# A nanobody against a DUF6504 domain-containing protein

The surface to be covered is a patch of β-strands, with a little adjoining loop, on a DUF6504 domain-containing protein from the Microgenomates group. The binder is a nanobody of 120 residues.

Target sequence, possibly one domain of the protein: MYEEINERVTVVAVFKNGHALPYLFNWRGRKYRVEEVNLEHEERRGDELLFCYSISAGGNAYELSFNNRHLVWTLERVWQ

Starting binder: DVQLVESGGGLVQAGGSLGLSCAASGTIDDDDIMGWYRQAPGKQREMVATSITKDLNLYADSAKGRFTISRDNAKNTVYLQMNSLKPEDTAVYYCNYEKLEGGEYSNPYWGQGTQVTVSS

This is the structural model for those sequences.
Amino acid sequence: MYEEINERVTVVAVFKNGHALPYLFNWRGRKYRVEEVNLEHEERRGDELLFCYSISAGGNAYELSFNNRHLVWTLERVWQ
Amino acid sequence: DVQLVESGGGLVQAGGSLGLSCAASGTIDDDDIMGWYRQAPGKQREMVATSITKDLNLYADSAKGRFTISRDNAKNTVYLQMNSLKPEDTAVYYCNYEKLEGGEYSNPYWGQGTQVTVSS
């Protein structure tokens, strides 16, 4: 039971050892603290590679994606 | 509600330094966000420095290498040390606080501002 969002978001991320982890994101004027990264995977979308993160914040689950070519984060979907 | 009181503003010559303080009326936790913004006449309010946690800070490009944010959670206070000040740093400086509650940050609390004026 999820909702597709597909919106650009602002993310504070930590980069360590060539690896990016989201720390918080700003969606629709509110900030959400990433409490846990539950799953990471890569997804090919056309000729672009996305780094995808399933995360928990505030009792909900979110999926974020990062396009490292364009340095853009997207909130893909929300589970409640 | 949390109240924020800025202090330390004033008039300083170009090349000088000022230290700003912002005291919060409530307890500040390590994961709360505190920061400094500024607004010059006729311009939009802009971020200067943000303390995301006590160990992770962000700076605007205009502030990097000159300004330092720090916080003392035991005193519920955030500081902005400003060095090598330029006339373009002239603005009202505002303290900002966002409390982490249940995985979400609150809407920002704002102080009333302190004027910083840098003369040539």

On the target's strands, the patch includes nonpolar Val12 and Leu24, aromatic Tyr23 and Tyr32, basic Arg30, Lys31 and Arg33, and acidic Glu35. The loop contributes Gly58. Numbering is sequential along each chain and follows no antibody scheme.

All structures here are computer models, and every effect on binding is predicted from them, not measured. Each trial alters the best design so far and is compared with it. At first that is the starting binder, which has no reliable modelled position on the target.

## 1. E98F, G103L and Y105L

If the binder is given E98F, G103L and Y105L, it is predicted to bind the target worse. These changes make CDR3, its third binding loop, more hydrophobic by replacing an acid, a flexible glycine and a tyrosine. Neither version docks convincingly, so contacts cannot explain the decline. The starting binder stays.

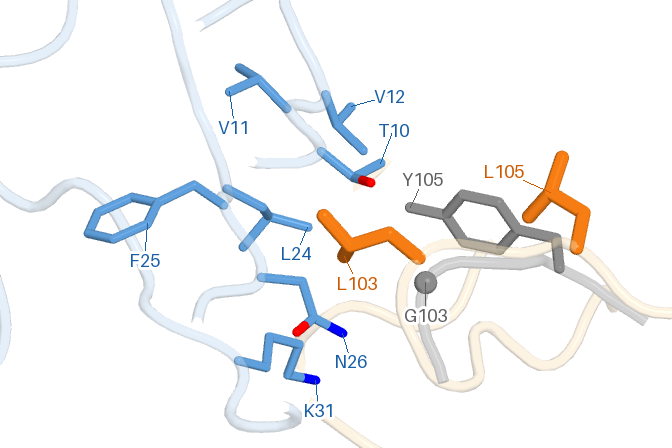
G103L and Y105L near target Val12, Leu24 and Lys31, with the old binder laid onto the new pose; old side chains are gray, new ones orange and target residues blue. The close-ups each come from a single predicted structure, whose polar contacts are dashed; the text goes by what most predictions agree on, which may be fewer bonds.

## 2. Y105W

If you make Y105W in this binder, predicted binding goes down. Tryptophan keeps this CDR3 position aromatic, but with a larger ring system and no hydroxyl. The placement on the target remains uncertain, so the cause is unknown. The change is dropped.

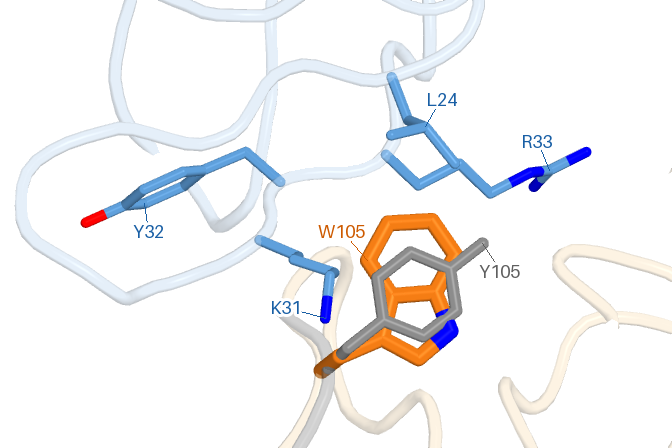
Y105W with target Leu24, Lys31, Tyr32 and Arg33.

## 3. L100Y and Y105W

The L100Y and Y105W variant is expected to bind less strongly. It pairs the tryptophan with a further aromatic ring in CDR3, in place of the binder's Leu100. The extra ring surface brings no dependable interface, and neither change is kept.

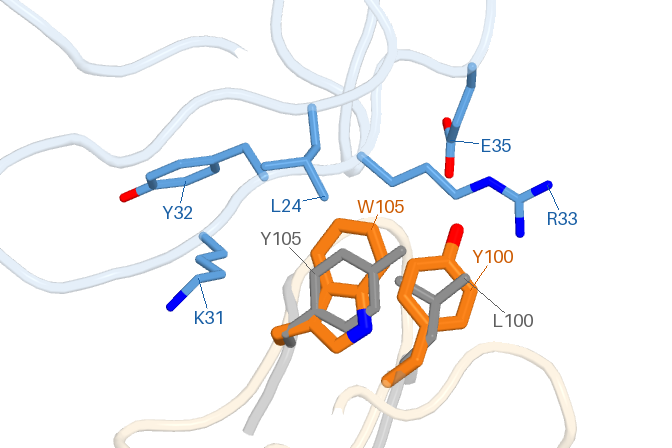
L100Y and Y105W with target Leu24, Lys31, Tyr32, Arg33 and Glu35.

## 4. I33V and Y105W

Bottom line on I33V and Y105W: poorer predicted binding. This time the tryptophan comes with a CDR1 side chain shortened by one carbon. Since Y105W is unfavorable alone and there are no trustworthy contacts, the result says little about valine. Both are discarded.

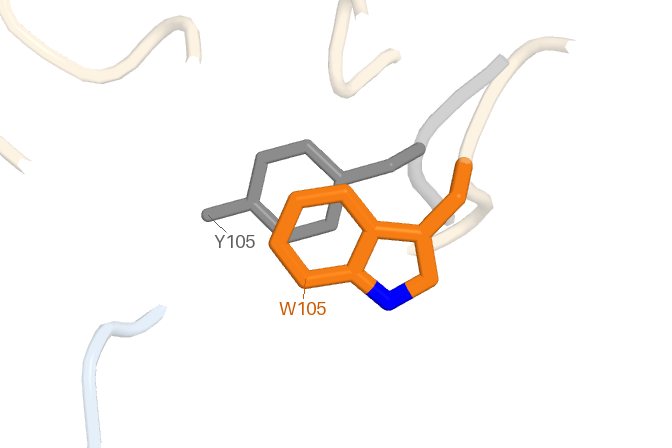
Y105W, with the old binder laid onto the new pose and no target residue close enough to be drawn.

## 5. Y105R

Given Y105R, the binder is expected to bind the target worse. A flexible, positively charged side chain replaces the ring. Arginine can pair with acidic residues, but the model cannot place the binder well enough to establish a partner. The binder keeps Tyr105.

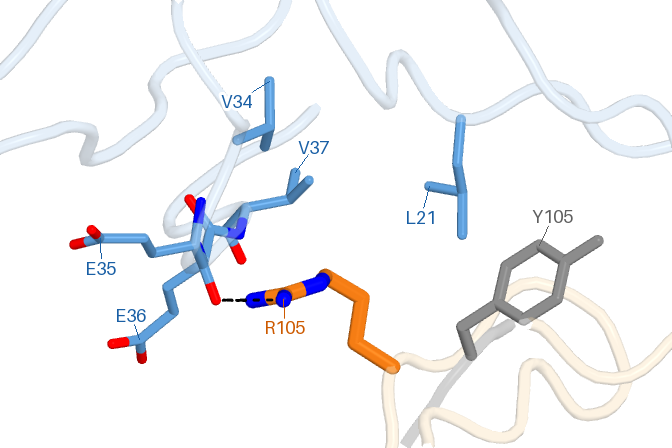
Y105R near target Val34, Glu35 and Glu36, with the old binder laid onto the new pose.

## 6. I52L and G103E

If you make I52L and G103E, computed binding goes down. The first moves a side-chain branch in CDR2, and the second adds an acid to a CDR3 that already has several. With the docking still unresolved, their effects cannot be separated, and neither is carried forward.

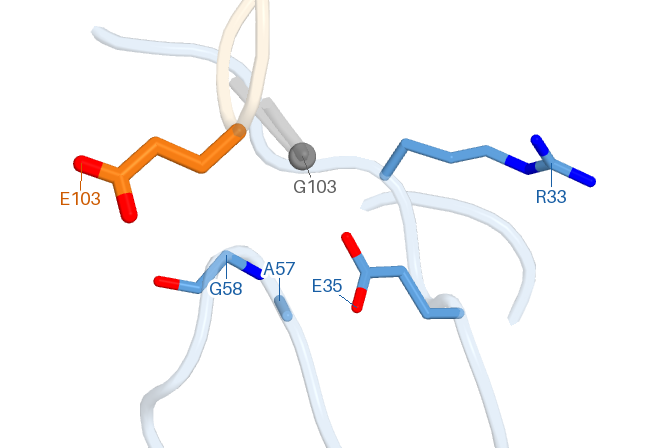
G103E with target Arg33, Glu35, Ala57 and Gly58.

## 7. L56F, G102D and G103L

The variant with L56F, G102D and G103L is predicted to bind less strongly. CDR2 gains a ring, while CDR3 loses two adjacent glycines. Glycine permits backbone turns that other residues make with difficulty, so the loop may lose a useful shape, though no reliable structure supports this. The starting binder remains the best design so far.

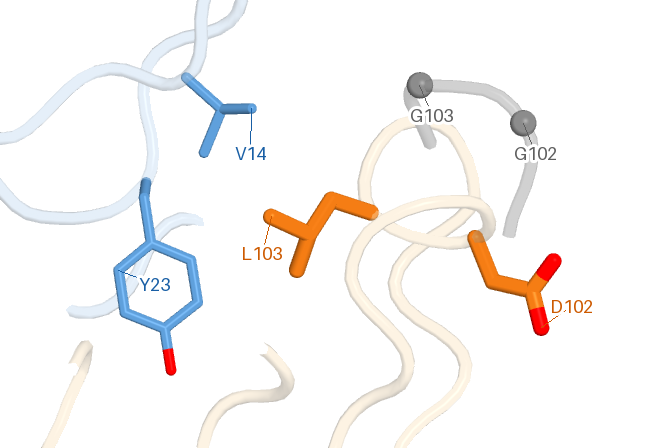
G102D and G103L near target Val14 and Tyr23, with the old binder laid onto the new pose.

## 8. Y105F

Bottom line on Y105F: binding is expected to be poorer. Phenylalanine is tyrosine without the hydroxyl, so this is a very conservative change. Both versions are too uncertainly placed to show whether that hydroxyl has a partner. The change is set aside.

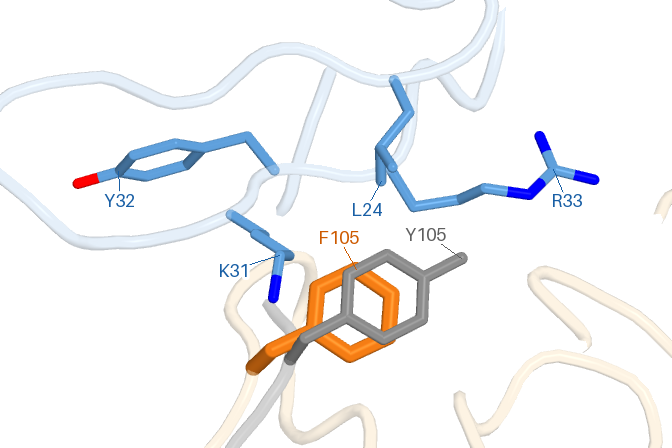
Y105F with target Leu24, Lys31, Tyr32 and Arg33.

## 9. Y105I

If the binder is given Y105I, it is predicted to bind worse. A compact, branched side chain replaces the flat ring, again without a credible interface. Tryptophan, arginine, phenylalanine and isoleucine have now each fallen short on their own. That suggests tyrosine suits this position, although comparisons between uncertain models are weak evidence. Tyr105 stays.

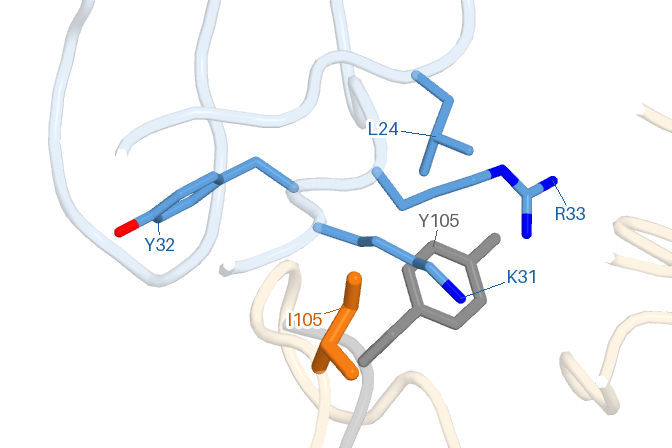
Y105I with target Leu24, Lys31, Tyr32 and Arg33.

## 10. E98W and G103H

Make E98W and G103H, and predicted binding goes down. As in trial 1, the binder trades Glu98 for an aromatic residue and gives up Gly103. Either could be costly, but there are no firm contacts to decide between them. Neither is retained.

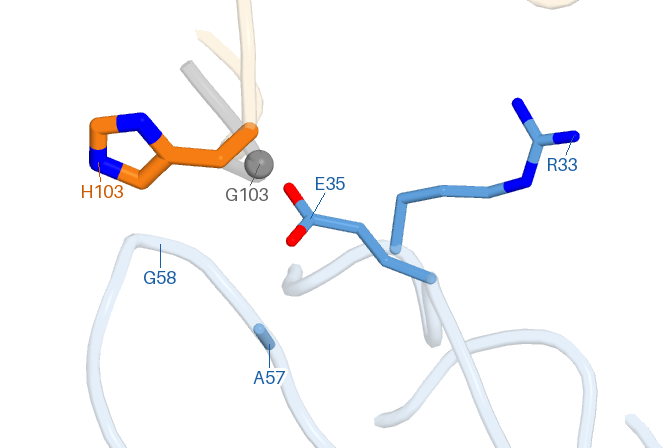
G103H with target Arg33, Glu35, Ala57 and Gly58.

## 11. I52E

The I52E variant is expected to bind less strongly. A hydrophobic CDR2 side chain becomes a charged one, which generally needs water or a polar partner. Its surroundings at the interface remain undetermined, so the reason is open. The binder keeps Ile52.

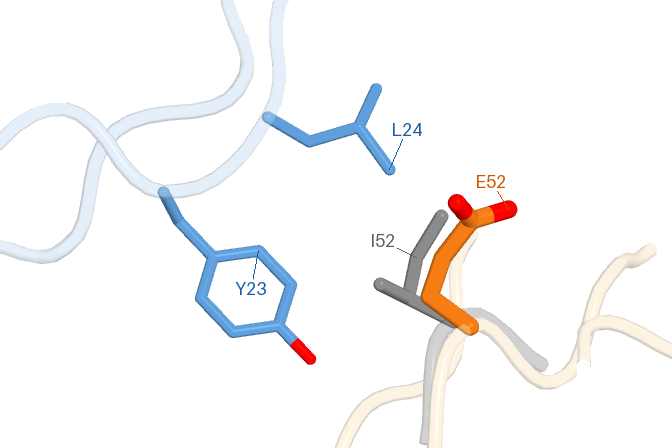
I52E with target Tyr23 and Leu24.

## 12. E104I

Bottom line on E104I: greatly improved predicted binding. With Glu104 in CDR3, the binder had no settled position. Now it docks convincingly, with Ile104 resting against the target's Tyr32 and Gly58. Next door, the binder's Gly103 forms a backbone-to-backbone hydrogen bond with the target's Arg33.

A tyrosine ring and a glycine, which has no side chain, offer an uncharged surface that a hydrophobic residue can cover closely. Glutamate would have to shed water there with little in return, which plausibly explains the difference. This single change gives the new best design so far.

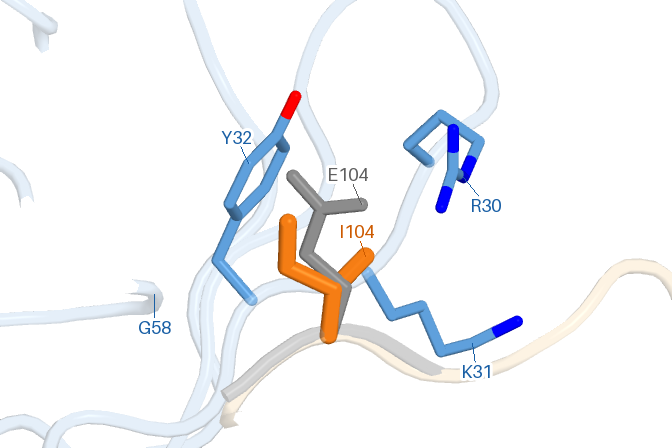
E104I with target Arg30, Lys31, Tyr32 and Gly58.

## 13. G103R and I104T

If the binder is given G103R and I104T, it is expected to bind the target far worse. Before, its Gly103 bonded to the backbone of target Arg33, and its Ile104 lay against target Tyr32 and Gly58. Afterwards, no reliable docking remains.

Threonine is branched like isoleucine but smaller and polar, so it may cover that surface poorly. Arginine adds bulk and positive charge beside the target's own arginine. Either could contribute, and the E104I design stands.

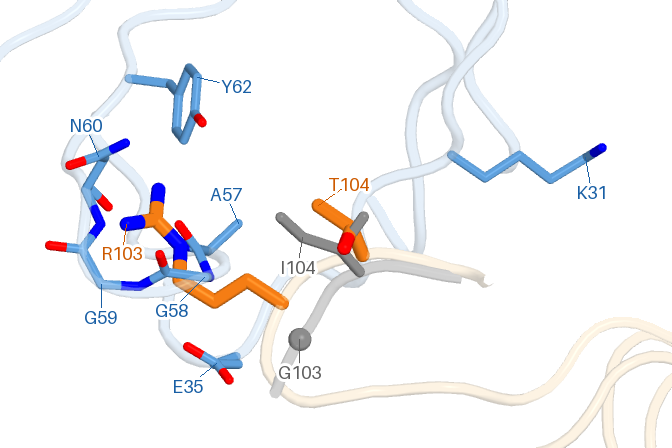
G103R and I104T laid onto the earlier design's pose, near target Lys31, Glu35, Gly58 and Tyr62.

## 14. G103T

If you make G103T, modelled binding goes down. The binder's Thr103 keeps the backbone hydrogen bond to target Arg33. It also presses against target Glu35 and hydrogen-bonds to the backbone of target Gly58. Elsewhere, the binder's Ile33 settles against target Lys31.

These added contacts do not explain the decline. One possibility is that the loop needs the backbone freedom or small size of glycine, which would fit the poorer result of every variant that replaces it. Gly103 is kept.

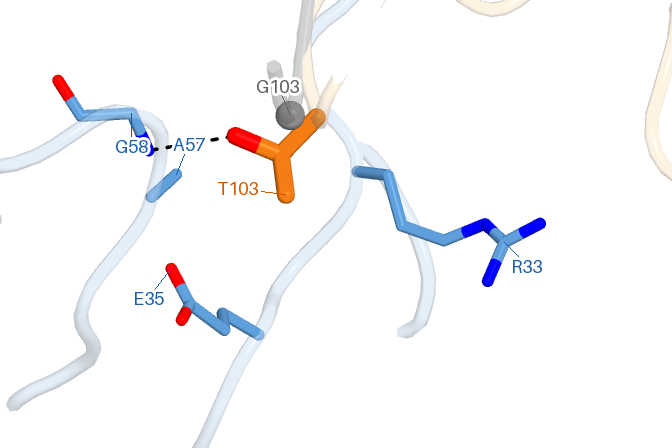
G103T with target Arg33, Glu35, Ala57 and Gly58.

## 15. I52N, T53Y and G102M

The variant with I52N, T53Y and G102M is predicted to bind far less strongly. Previously, the binder's Ile52 sat against target Tyr23 and Leu24, its Thr53 grazed Tyr23, and its Gly102 brushed target Glu35 and Gly58. The variant can no longer be placed with confidence.

Asparagine puts a polar group where there was hydrophobic contact, and tyrosine and methionine may crowd spots that held small residues. No single change can be blamed, and all are dropped.

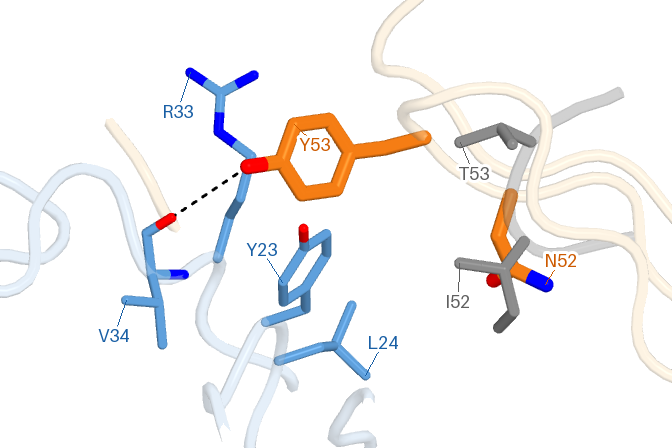
I52N and T53Y with target Tyr23, Leu24, Arg33 and Val34.

## 16. I33L, I52V and T53N

Bottom line on I33L, I52V and T53N: improved predicted binding. In CDR1, Leu33 lies snugly against target Leu24 and Lys31, which Ile33 only skimmed. In CDR2, the shorter Val52 stays against target Tyr23 but gives up Leu24. Asn53 hydrogen-bonds to Tyr23, which Thr53 hardly reached. Elsewhere, the binder's Leu58 now meets target Val12, and its Tyr105 meets target Tyr32.

The CDR2 pair suits a tyrosine, offering a nonpolar side chain for the ring and a polar one for a hydrogen bond. The gain belongs to the set as a whole, and all three changes enter the best design so far.

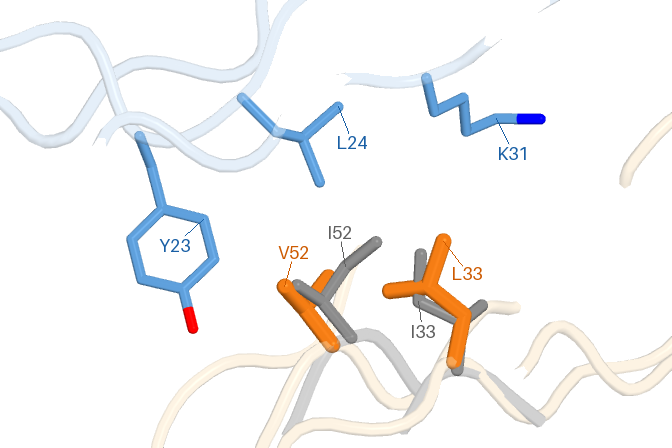
I33L and I52V with target Tyr23, Leu24 and Lys31.

## 17. L33I and N107D

Given L33I and N107D, the binder is expected to bind the target better. Its position 33 returns to isoleucine, loosening the contact with target Leu24 and Lys31. In CDR3, Asn107 lightly touched target Arg30, whereas Asp107 has no persistent contact with the target.

The contacts do not account for the gain. Aspartate might be attracted from a distance to the target's Arg30, Lys31 and Arg33, but it is not tested alone. The result does show that the design can improve without Leu33. Both changes are carried forward.

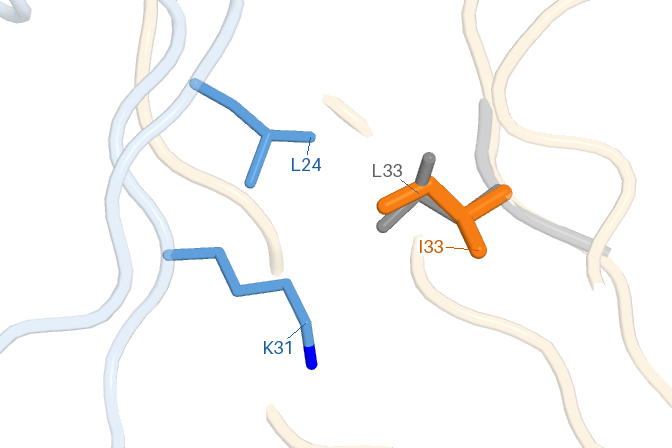
L33I with target Leu24 and Lys31.

## 18. L56F and E98F

If you make L56F and E98F, predicted binding goes down. The binder's Phe56 makes fuller contact with target Val12 than Leu56 did. Its Phe98 still lies along target Lys31, but cannot form the salt bridge that Glu98 made there.

Lysine has a hydrocarbon stem and a charged tip. Glutamate complements both, whereas phenylalanine offers no opposite charge. The lost salt bridge is a plausible cause, although the two changes are not separated. Neither is kept.

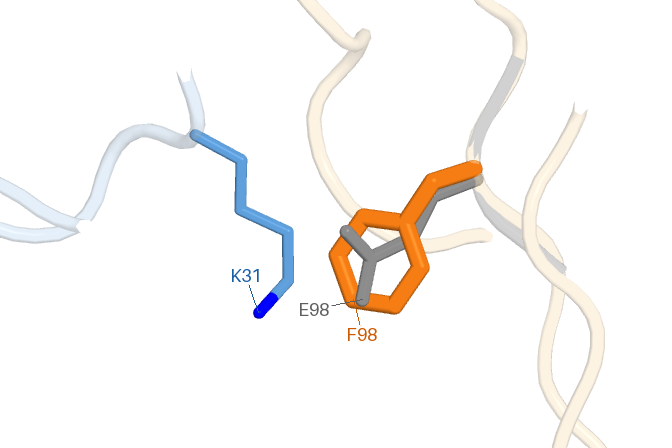
E98F with target Lys31.

## The overall best design

The best design comes from trial 17 and differs from the start by I52V, T53N, E104I and N107D. It is predicted to bind far better than the starting binder, and its interface is modelled with confidence.

Final binder: DVQLVESGGGLVQAGGSLGLSCAASGTIDDDDIMGWYRQAPGKQREMVATSVNKDLNLYADSAKGRFTISRDNAKNTVYLQMNSLKPEDTAVYYCNYEKLEGGIYSDPYWGQGTQVTVSS

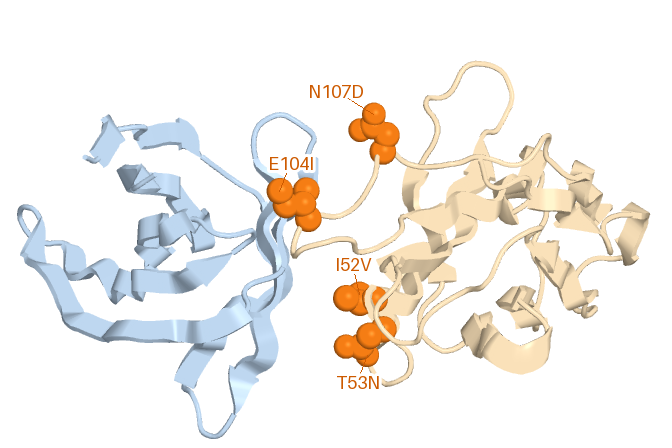
The whole final complex, with the target pale blue, the binder pale orange and the side chains that differ from the start as orange spheres.

## What this target wants from a binder

The predictions favor a CDR3 that lies along the target strand from Arg30 to Arg33. The clearest preference is for hydrophobic isoleucine at binder position 104, which in the final model covers target Arg30, Tyr32 and Gly58. Beside it, the binder's Tyr105 rests against target Leu24, Lys31, Tyr32 and Arg33, and bonds to the backbone of Lys31. The binder's Gly103 makes the matching backbone bond to Arg33, and its Leu100 leans on that same arginine. An acid at binder position 98 supplies the salt bridge to target Lys31.

In CDR2, the models favor a modest hydrophobic side chain at 52 and a hydrogen-bonding one at 53, both facing target Tyr23. Val52 and Asn53 fill these roles, though they and Asp107 are supported only in combination with other changes.

The predictions argue against charged or polar residues at binder positions 104 and 52, any side chain at 103, and, more tentatively, replacing Tyr105 or trading Glu98 for an aromatic residue. They also caution against adding contacts for their own sake, since G103T touches more of the target and is still expected to bind less well.